Nanobody variants against a Bacteroidota GLPGLI family protein

The nanobody covered a surface of this GLPGLI family protein formed mostly by β-strands and rich in aromatic and aliphatic side chains. All structures and outcomes here were computed, and remain predictions unverified by experiment.

Target sequence: MTKLIFIITTLLYCTITFGQDSITEKDSYFPLAKGISKTLTWYKNKYREVIKDTITFEGEVYTQVAQIFPPDETINMYYRNSNDTIYYFNEVKRTDMPFFSINPVEGETTANGTVRKVGATLKTPKGKLADLLVIEMLYASGQKDTRYYKKGLGLVAVKNNGRLVCYYVPD

Starting nanobody: EVQLVESGGGLVQPGGSLTLSCAASGFSSVIKVFAWYRQAPGKKRELVAFILGKSITDYMDSVKGRFTISRDNAKNSVYLQMNSLRAEDTAVYYCAASSGLFSPPSWGQGTLVTVSS

A model of the two together, with the target as the first chain:
């Protein structure tokens, strides 16, 4: 009786530990599946954010994310997901660092800021956004960013010092 | 060590012109956005203009048509041409540089512009 209960408890613990690793892209606040794209406005400039192919830097595989501003300006960023932590690659330093956790916990502080709320709403000029992850970053300068993420889309809005400066444009 | 050094501030009469310059050094990432901010006494620092990449620019409404932002990638520098200056343009002007749209900016120390008779 005692050995059987111990075995069952150990088996359930191990199953829980090993079976909970993956978040699908539709359920991720930071999706990296090739072909996901969205349009946003940064100040008065529309841009398209597109998740592209992978590239290898320093022996690690990164997903290219492109921010495309018409007519021909592109900002490329490179991310990898490791154990539900998103790492950002610095092309000049040739190293990465932890940037984002796709398993948010309210009150948790990461390199990308503090998780203020899960399940928030936000009104924008293009409509109401719901079910948002809210991350707040306070910089040493005293400036504050509030960033809003939606599962399956990623970043959908940014406020700088309370001003909405970036928001999602539905297709 | 990241440094942004502004120059070109000074005293000018209303209707006059100034060119502000900012030279960047020590950046560990490619600078994607240069911006000029200003702060008048007792007021919050406000965005005046930015340039993204080589050619994507925007201006606050009160300076549009009077101010022009430009950059010289070979010198890693940004400029603000200020024409038709008014008393309300009096402020400390700050250069800012970022490696992306939402990366924390690096700041210069500021240059004072005084528009007065």
């Amino acid at each position: 009786m005692t050995k059987l209960i111990f075995i069952i408890t150990t088996l359930l613990y191990c199953t829980i530990t090993f079976g909970q690793d993956s978040i699908t892209e539709k359920d991720s606040y930071f999706p990296l599946a090739k072909g996901i794209s969205k349009t946003l406005t940064w100040y008065k400039n529309k841009y398209r954010e597109v998740i592209k192919d992978t590239i290898t830097f320093e022996g690690e595989v990164y997903t290219q994310v492109a921010q495309i501003f018409p007519p021909d300006e592109t900002i490329n960023m490179y991310y990898r997901n490791s154990n539900d932590t998103i790492y950002y690659f610095n092309e000049v330093k040739r190293t990465d660092m932890p940037f984002f956790s796709i398993n948010p916990v309210e009150g948790e502080t990461t390199a990308n800021g503090t998780v203020r709320k899960v399940g928030a709403t936000l009104k924008t000029p293009k409509g109401k956004l719901a079910d948002l992850l809210v991350i707040e970053m306070l910089y040493a300068s005293g400036q504050k960013d509030t960033r809003y993420y939606k599962k399956g889309l990623g970043l959908v809005a940014v406020k700088n010092n309370g001003r909405l400066v970036c928001y999602y444009v539905p297709d | 060590e990241v440094q942004l050094v502004e120059s070109g501030g000074g005293l000018v009469q209303p209707g006059g012109s100034l060119t502000l310059s900012c030279a960047a050094s020590g950046f560990s990432s490619v600078i994607k956005v240069f911006a000029w901010y200003r702060q008048a006494p007792g007021k919050k620092r406000e965005l005046v203009a930015f340039i993204l990449g080589k050619s994507i620019t925007d201006y606050m409404d009160s300076v549009k048509g009077r101010f022009t932002i430009s950059r010289d990638n070979a010198k890693n520098s940004v400029y603000l041409q200020m024409n038709s200056l008014r008393a309300e343009d009096t402020a400390v002007y700050y250069c800012a540089a970022s490696s992306g749209l939402f990366s924390p900016p690096s700041w210069g120390q500021g240059t004072l512009v005084t528009v007065s008779s």

Numbering is sequential along each chain and follows no antibody scheme. Each step was built on, and compared with, the current lead, initially the starting nanobody.

1. Checked S28Y+F50Y+L101W in silico; it looked like a major downgrade. In the lead, CDR2's F50 rested against target W42 and Y43, CDR3's L101 sat among target W42, Y47, Q67, F69 and I75, and CDR1's S28 grazed target V92. The variant could not be placed reliably, so crowding by the larger side chains was only a possible cause.

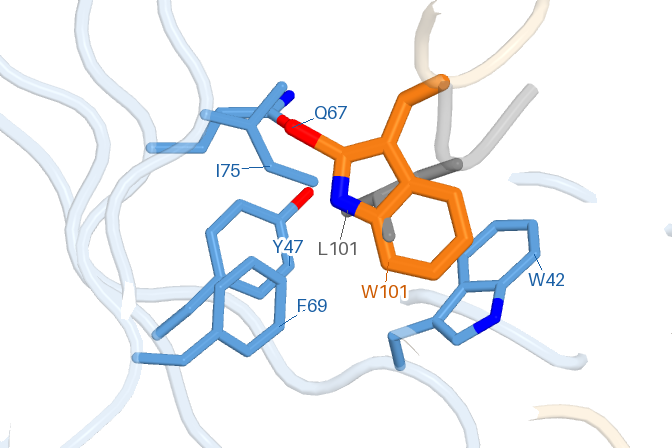
L101W beside target W42, Y47, Q67, F69 and I75, with the old side chain gray, the new one orange and target residues blue. Each close-up shows one of several predicted models, with close polar atoms joined by dashes; the discussion ignores those that don't recur across predictions.

2. Our model suggested that V30L+P104A enhanced recognition of the target. In CDR1, V30 had lacked a stable partner, whereas the longer L30 reached target V92, as did binder F27. In CDR3, A104 kept proline's contact with target Y139, while framework W107 lost target Q143. Added hydrophobic contact may have helped, though neither substitution was isolated. Both were carried forward.

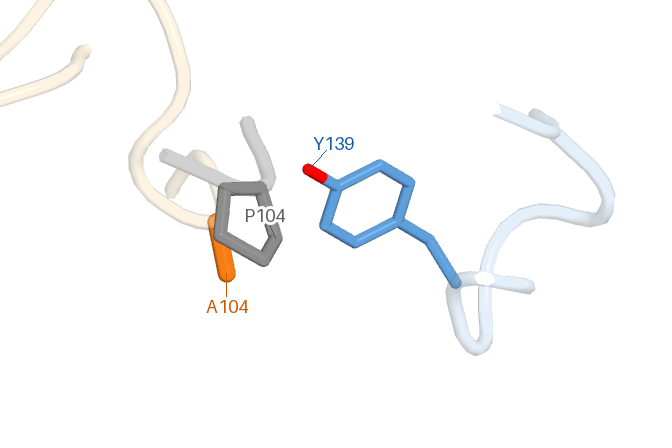
P104A next to target Y139.

3. The D58H variant's affinity was estimated to be higher than the current lead's. In CDR2, D58 had only brushed target Y43 and K44; histidine settled against Y43. A like-charge approach between binder K64 and target K44 disappeared, binder L30 reached target E91, and framework R45 gained a backbone hydrogen bond to target Q143. A neutral side chain probably suited the tyrosine better than a carboxylate. H58 was kept.

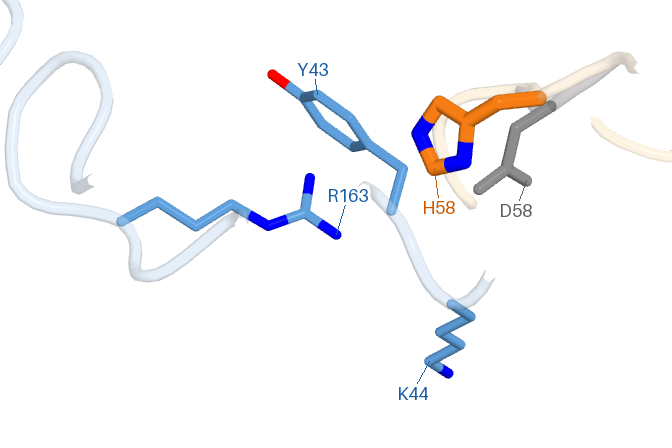
D58H with target Y43, K44 and R163.

4. With S28T+H58N+S99T installed, the nanobody was predicted to be a roughly equivalent binder. Position 28 still had no lasting contact, N58 retained target Y43, and CDR3's T99 skimmed target I75 and Y88 as serine had. Position 58 apparently did not require a ring. The lead stood.

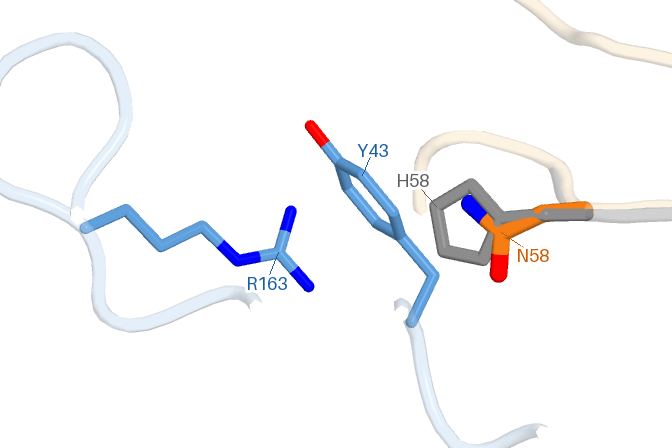
H58N near target Y43 and R163.

5. Checked in silico, L52V looked like a downgrade. CDR2's L52 had touched target W42, F69, E73 and I75; the shorter valine missed E73. Binder K32 also lost its salt bridge to E73 and its hydrogen bond to the target T74 backbone. A new backbone hydrogen bond from binder K54 to E73 apparently did not compensate.

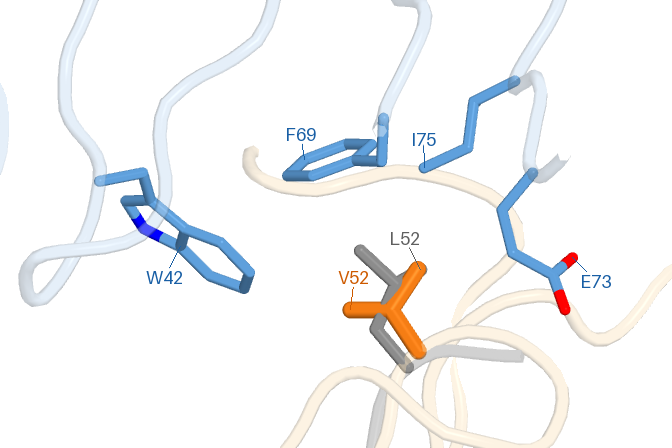
L52V among target W42, F69, E73 and I75.

6. The model suggested that L30N+G100W+F102I severely hindered recognition. CDR3's F102 had nestled against target W42, L155, V158 and C166, with backbone hydrogen bonds to Y139 and R147. Neither I102 nor W100, replacing a glycine that grazed target I75, held a stable contact, and N30 loosened from target E91 and V92. Losing the aromatic anchor was a plausible cause, inseparable from the other changes.

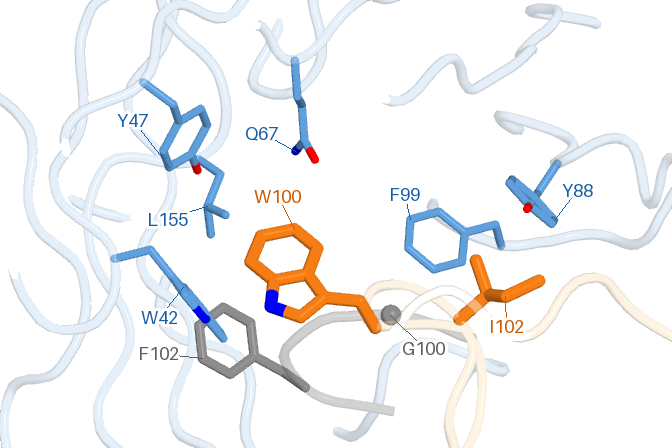
F102I+G100W, with the old binder overlaid on the new pose, near target W42, Y47, Y88 and L155.

7. Affinity for K32N+F50M+L101F was estimated to be far below the current lead's. In CDR1, N32 kept target I75 but lost lysine's bonds to E73 and T74. M50 held target W42 without Y43, and F101 retained only target W42 and Y47. Thinner contact across all the CDRs probably outweighed new hydrogen bonds from binder K54 and S55 to target E73.

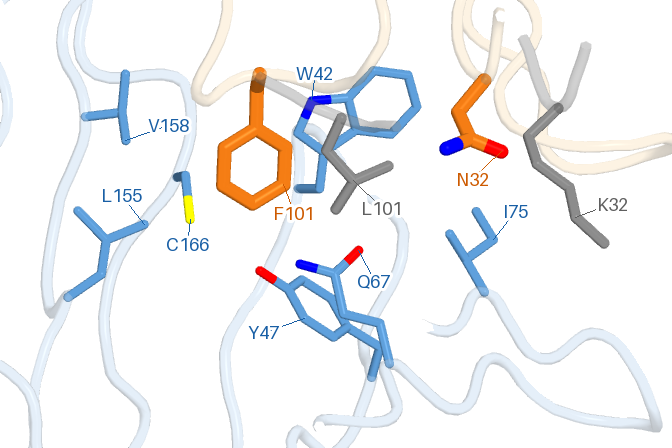
L101F+K32N with target W42, Y47, Q67 and I75.

8. With L52N+L101I installed, the nanobody was predicted to be a greatly inferior binder. Of leucine's target partners, N52 kept only W42, while I101 lost target F69 and I75. Binder R45's hydrogen bond also went. Neither substituted position now covered F69 or I75, a hydrophobic patch likely ill suited to polar asparagine.

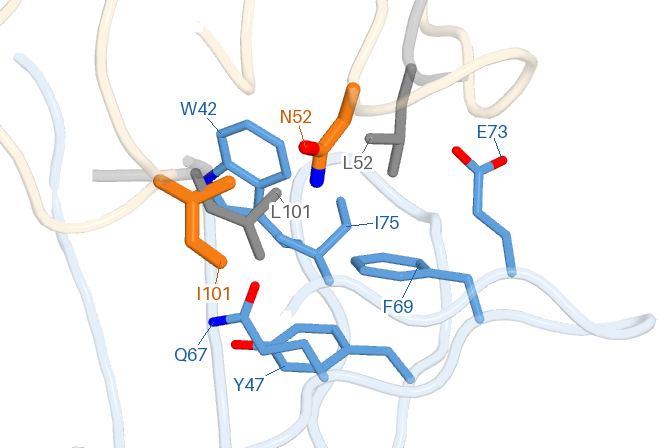
L101I+L52N with target W42, Y47, F69, E73 and I75.

9. Checked S99T in silico; it looked like a wash. Like serine, threonine made only glancing contact with target I75 and Y88, so its extra methyl seemed to add little. Framework Y37 reached target Q143 without evident benefit, and the lead was unchanged.

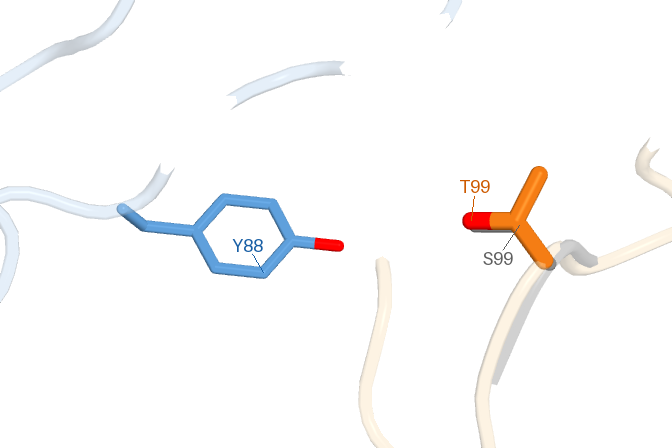
S99T beside target Y88.

10. Our model suggested that L52Y hindered recognition. Tyrosine kept target W42, F69 and I75 and hydrogen-bonded to Q67, but lost E73. CDR1 gained hydrogen bonds to target N90 and N76 while losing contacts with V92 and E91. As with valine, binder K32's salt bridge broke, suggesting that leucine's shape best accommodated that pairing.

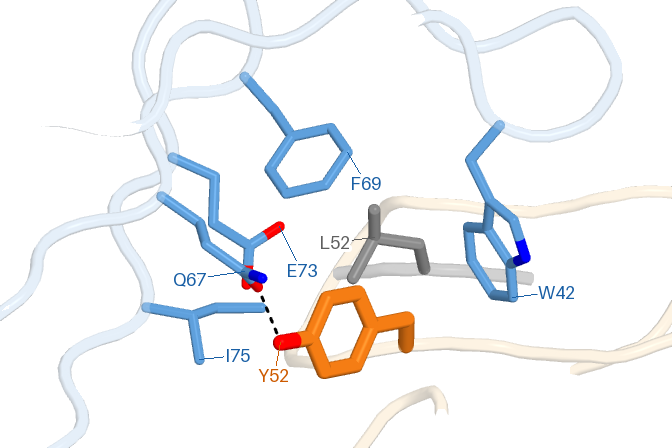
L52Y among target W42, Q67, F69, E73 and I75.

11. The S99K variant's affinity was estimated to be close to the current lead's. Lysine traded serine's marginal contacts for a salt bridge with target E91 and a hydrogen bond to the target N76 backbone. The contacts did not explain the lack of gain, and S99 stayed.

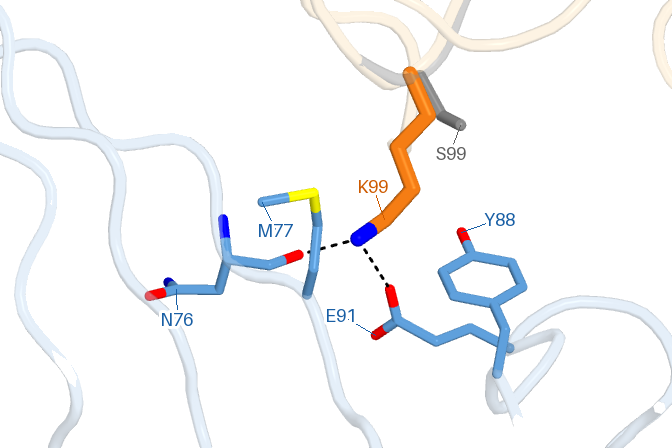
S99K with target N76, M77, Y88 and E91.

12. With H58N+L101I installed, the nanobody was expected to bind about equally well. N58 again held target Y43, and I101 kept all of leucine's target partners except I75. This tolerance pointed to N52, alone or combined with I101, as the problem in step 8. The lead stood.

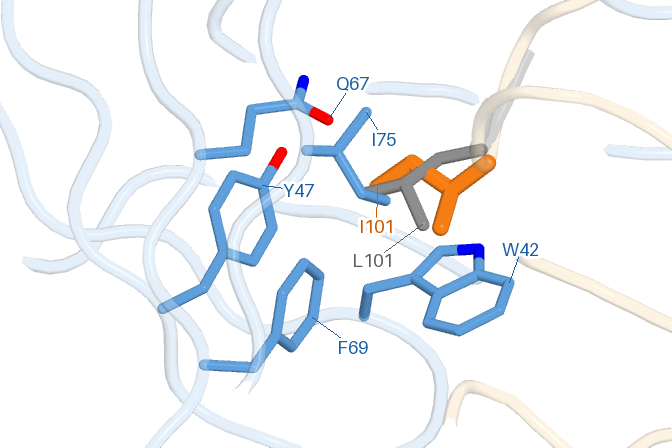
L101I among target W42, Y47, Q67, F69 and I75.

13. An in silico check of F27W+A104V showed little difference. W27 met target V92 as phenylalanine had, and V104 met target Y139 as alanine had. The extra bulk found no new partners, and neither substitution was kept.

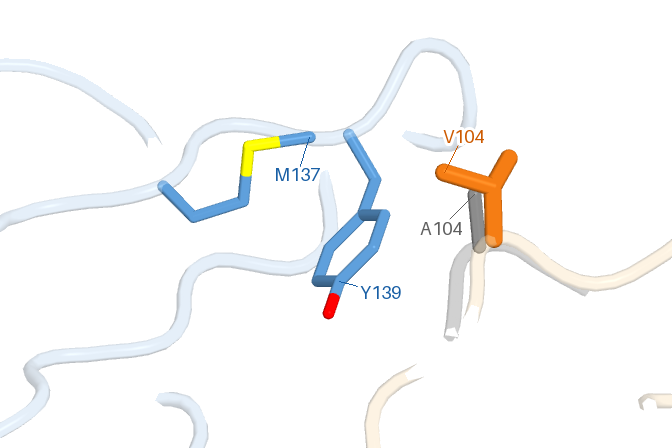
A104V near target M137 and Y139.

14. The model suggested that K32Q weakened recognition. Glutamine still lay against target I75 but lost the E73 salt bridge and the T74 backbone hydrogen bond. Binder F27, L30 and L52 also shed contacts, although K54 and I56 picked up target E73. This lone substitution implied that lysine's positive charge mattered opposite the glutamate.

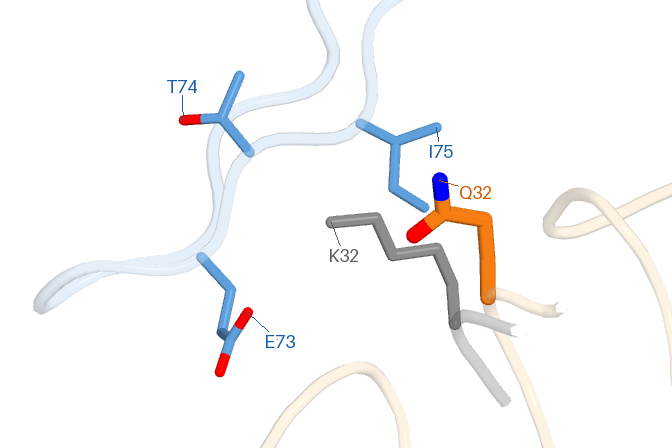
K32Q beside target E73, T74 and I75.

15. The S28T+G100R+L101I variant's affinity was estimated to exceed the current lead's. Where glycine had skimmed target I75, R100 lay against target M77, perhaps through its aliphatic stem. T28 had no steady partner, I101 kept target W42, Y47 and F69 but lost Q67 and I75, and binder L30 lost target E91. Because S28T and L101I had appeared in neutral variants, R100 was the likeliest contributor, though it was never tested alone. All three were kept.

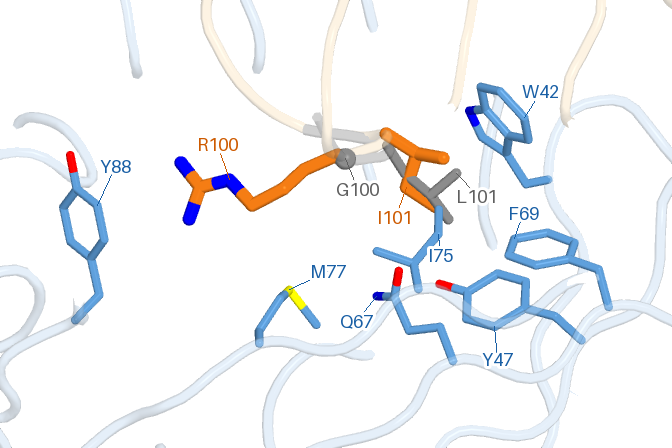
L101I+G100R with target W42, Y47, F69, I75 and M77.

The best design was that of step 15, carrying S28T+V30L+D58H+G100R+L101I+P104A. It was predicted to bind far better than the start, with a confidently modelled interface.

Final nanobody: EVQLVESGGGLVQPGGSLTLSCAASGFTSLIKVFAWYRQAPGKKRELVAFILGKSITHYMDSVKGRFTISRDNAKNSVYLQMNSLRAEDTAVYYCAASSRIFSAPSWGQGTLVTVSS

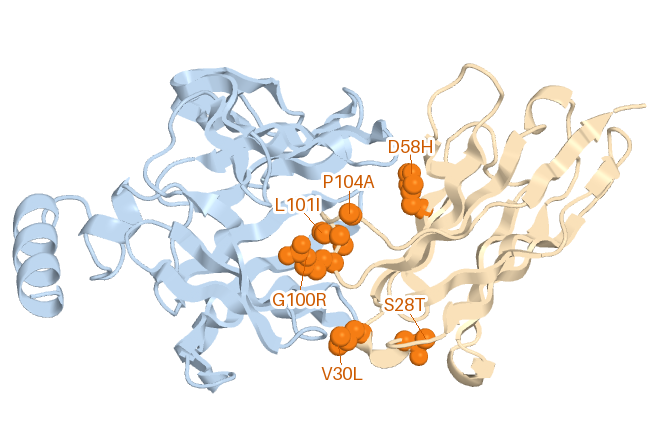
The final complex, with the target pale blue, the binder pale orange and side chains differing from the start as orange spheres.

The predictions favored hydrophobic cover around target W42, supplied by binder V33, F50, L52, leucine or isoleucine at 101, and F102. They also favored binder K32 opposite target E73, and histidine or asparagine at binder 58 against target Y43. Binder L30, A104 and R100 belonged to improved combinations, while positions 27, 99 and 104 tolerated the alternatives tried. The changes to avoid were removing the charge at binder 32 and exchanging L52 for a shorter, bulkier or polar residue. Larger aromatics at 101, tryptophan at 100 and replacements of F50 or F102 also looked risky, though they were tested only in combinations.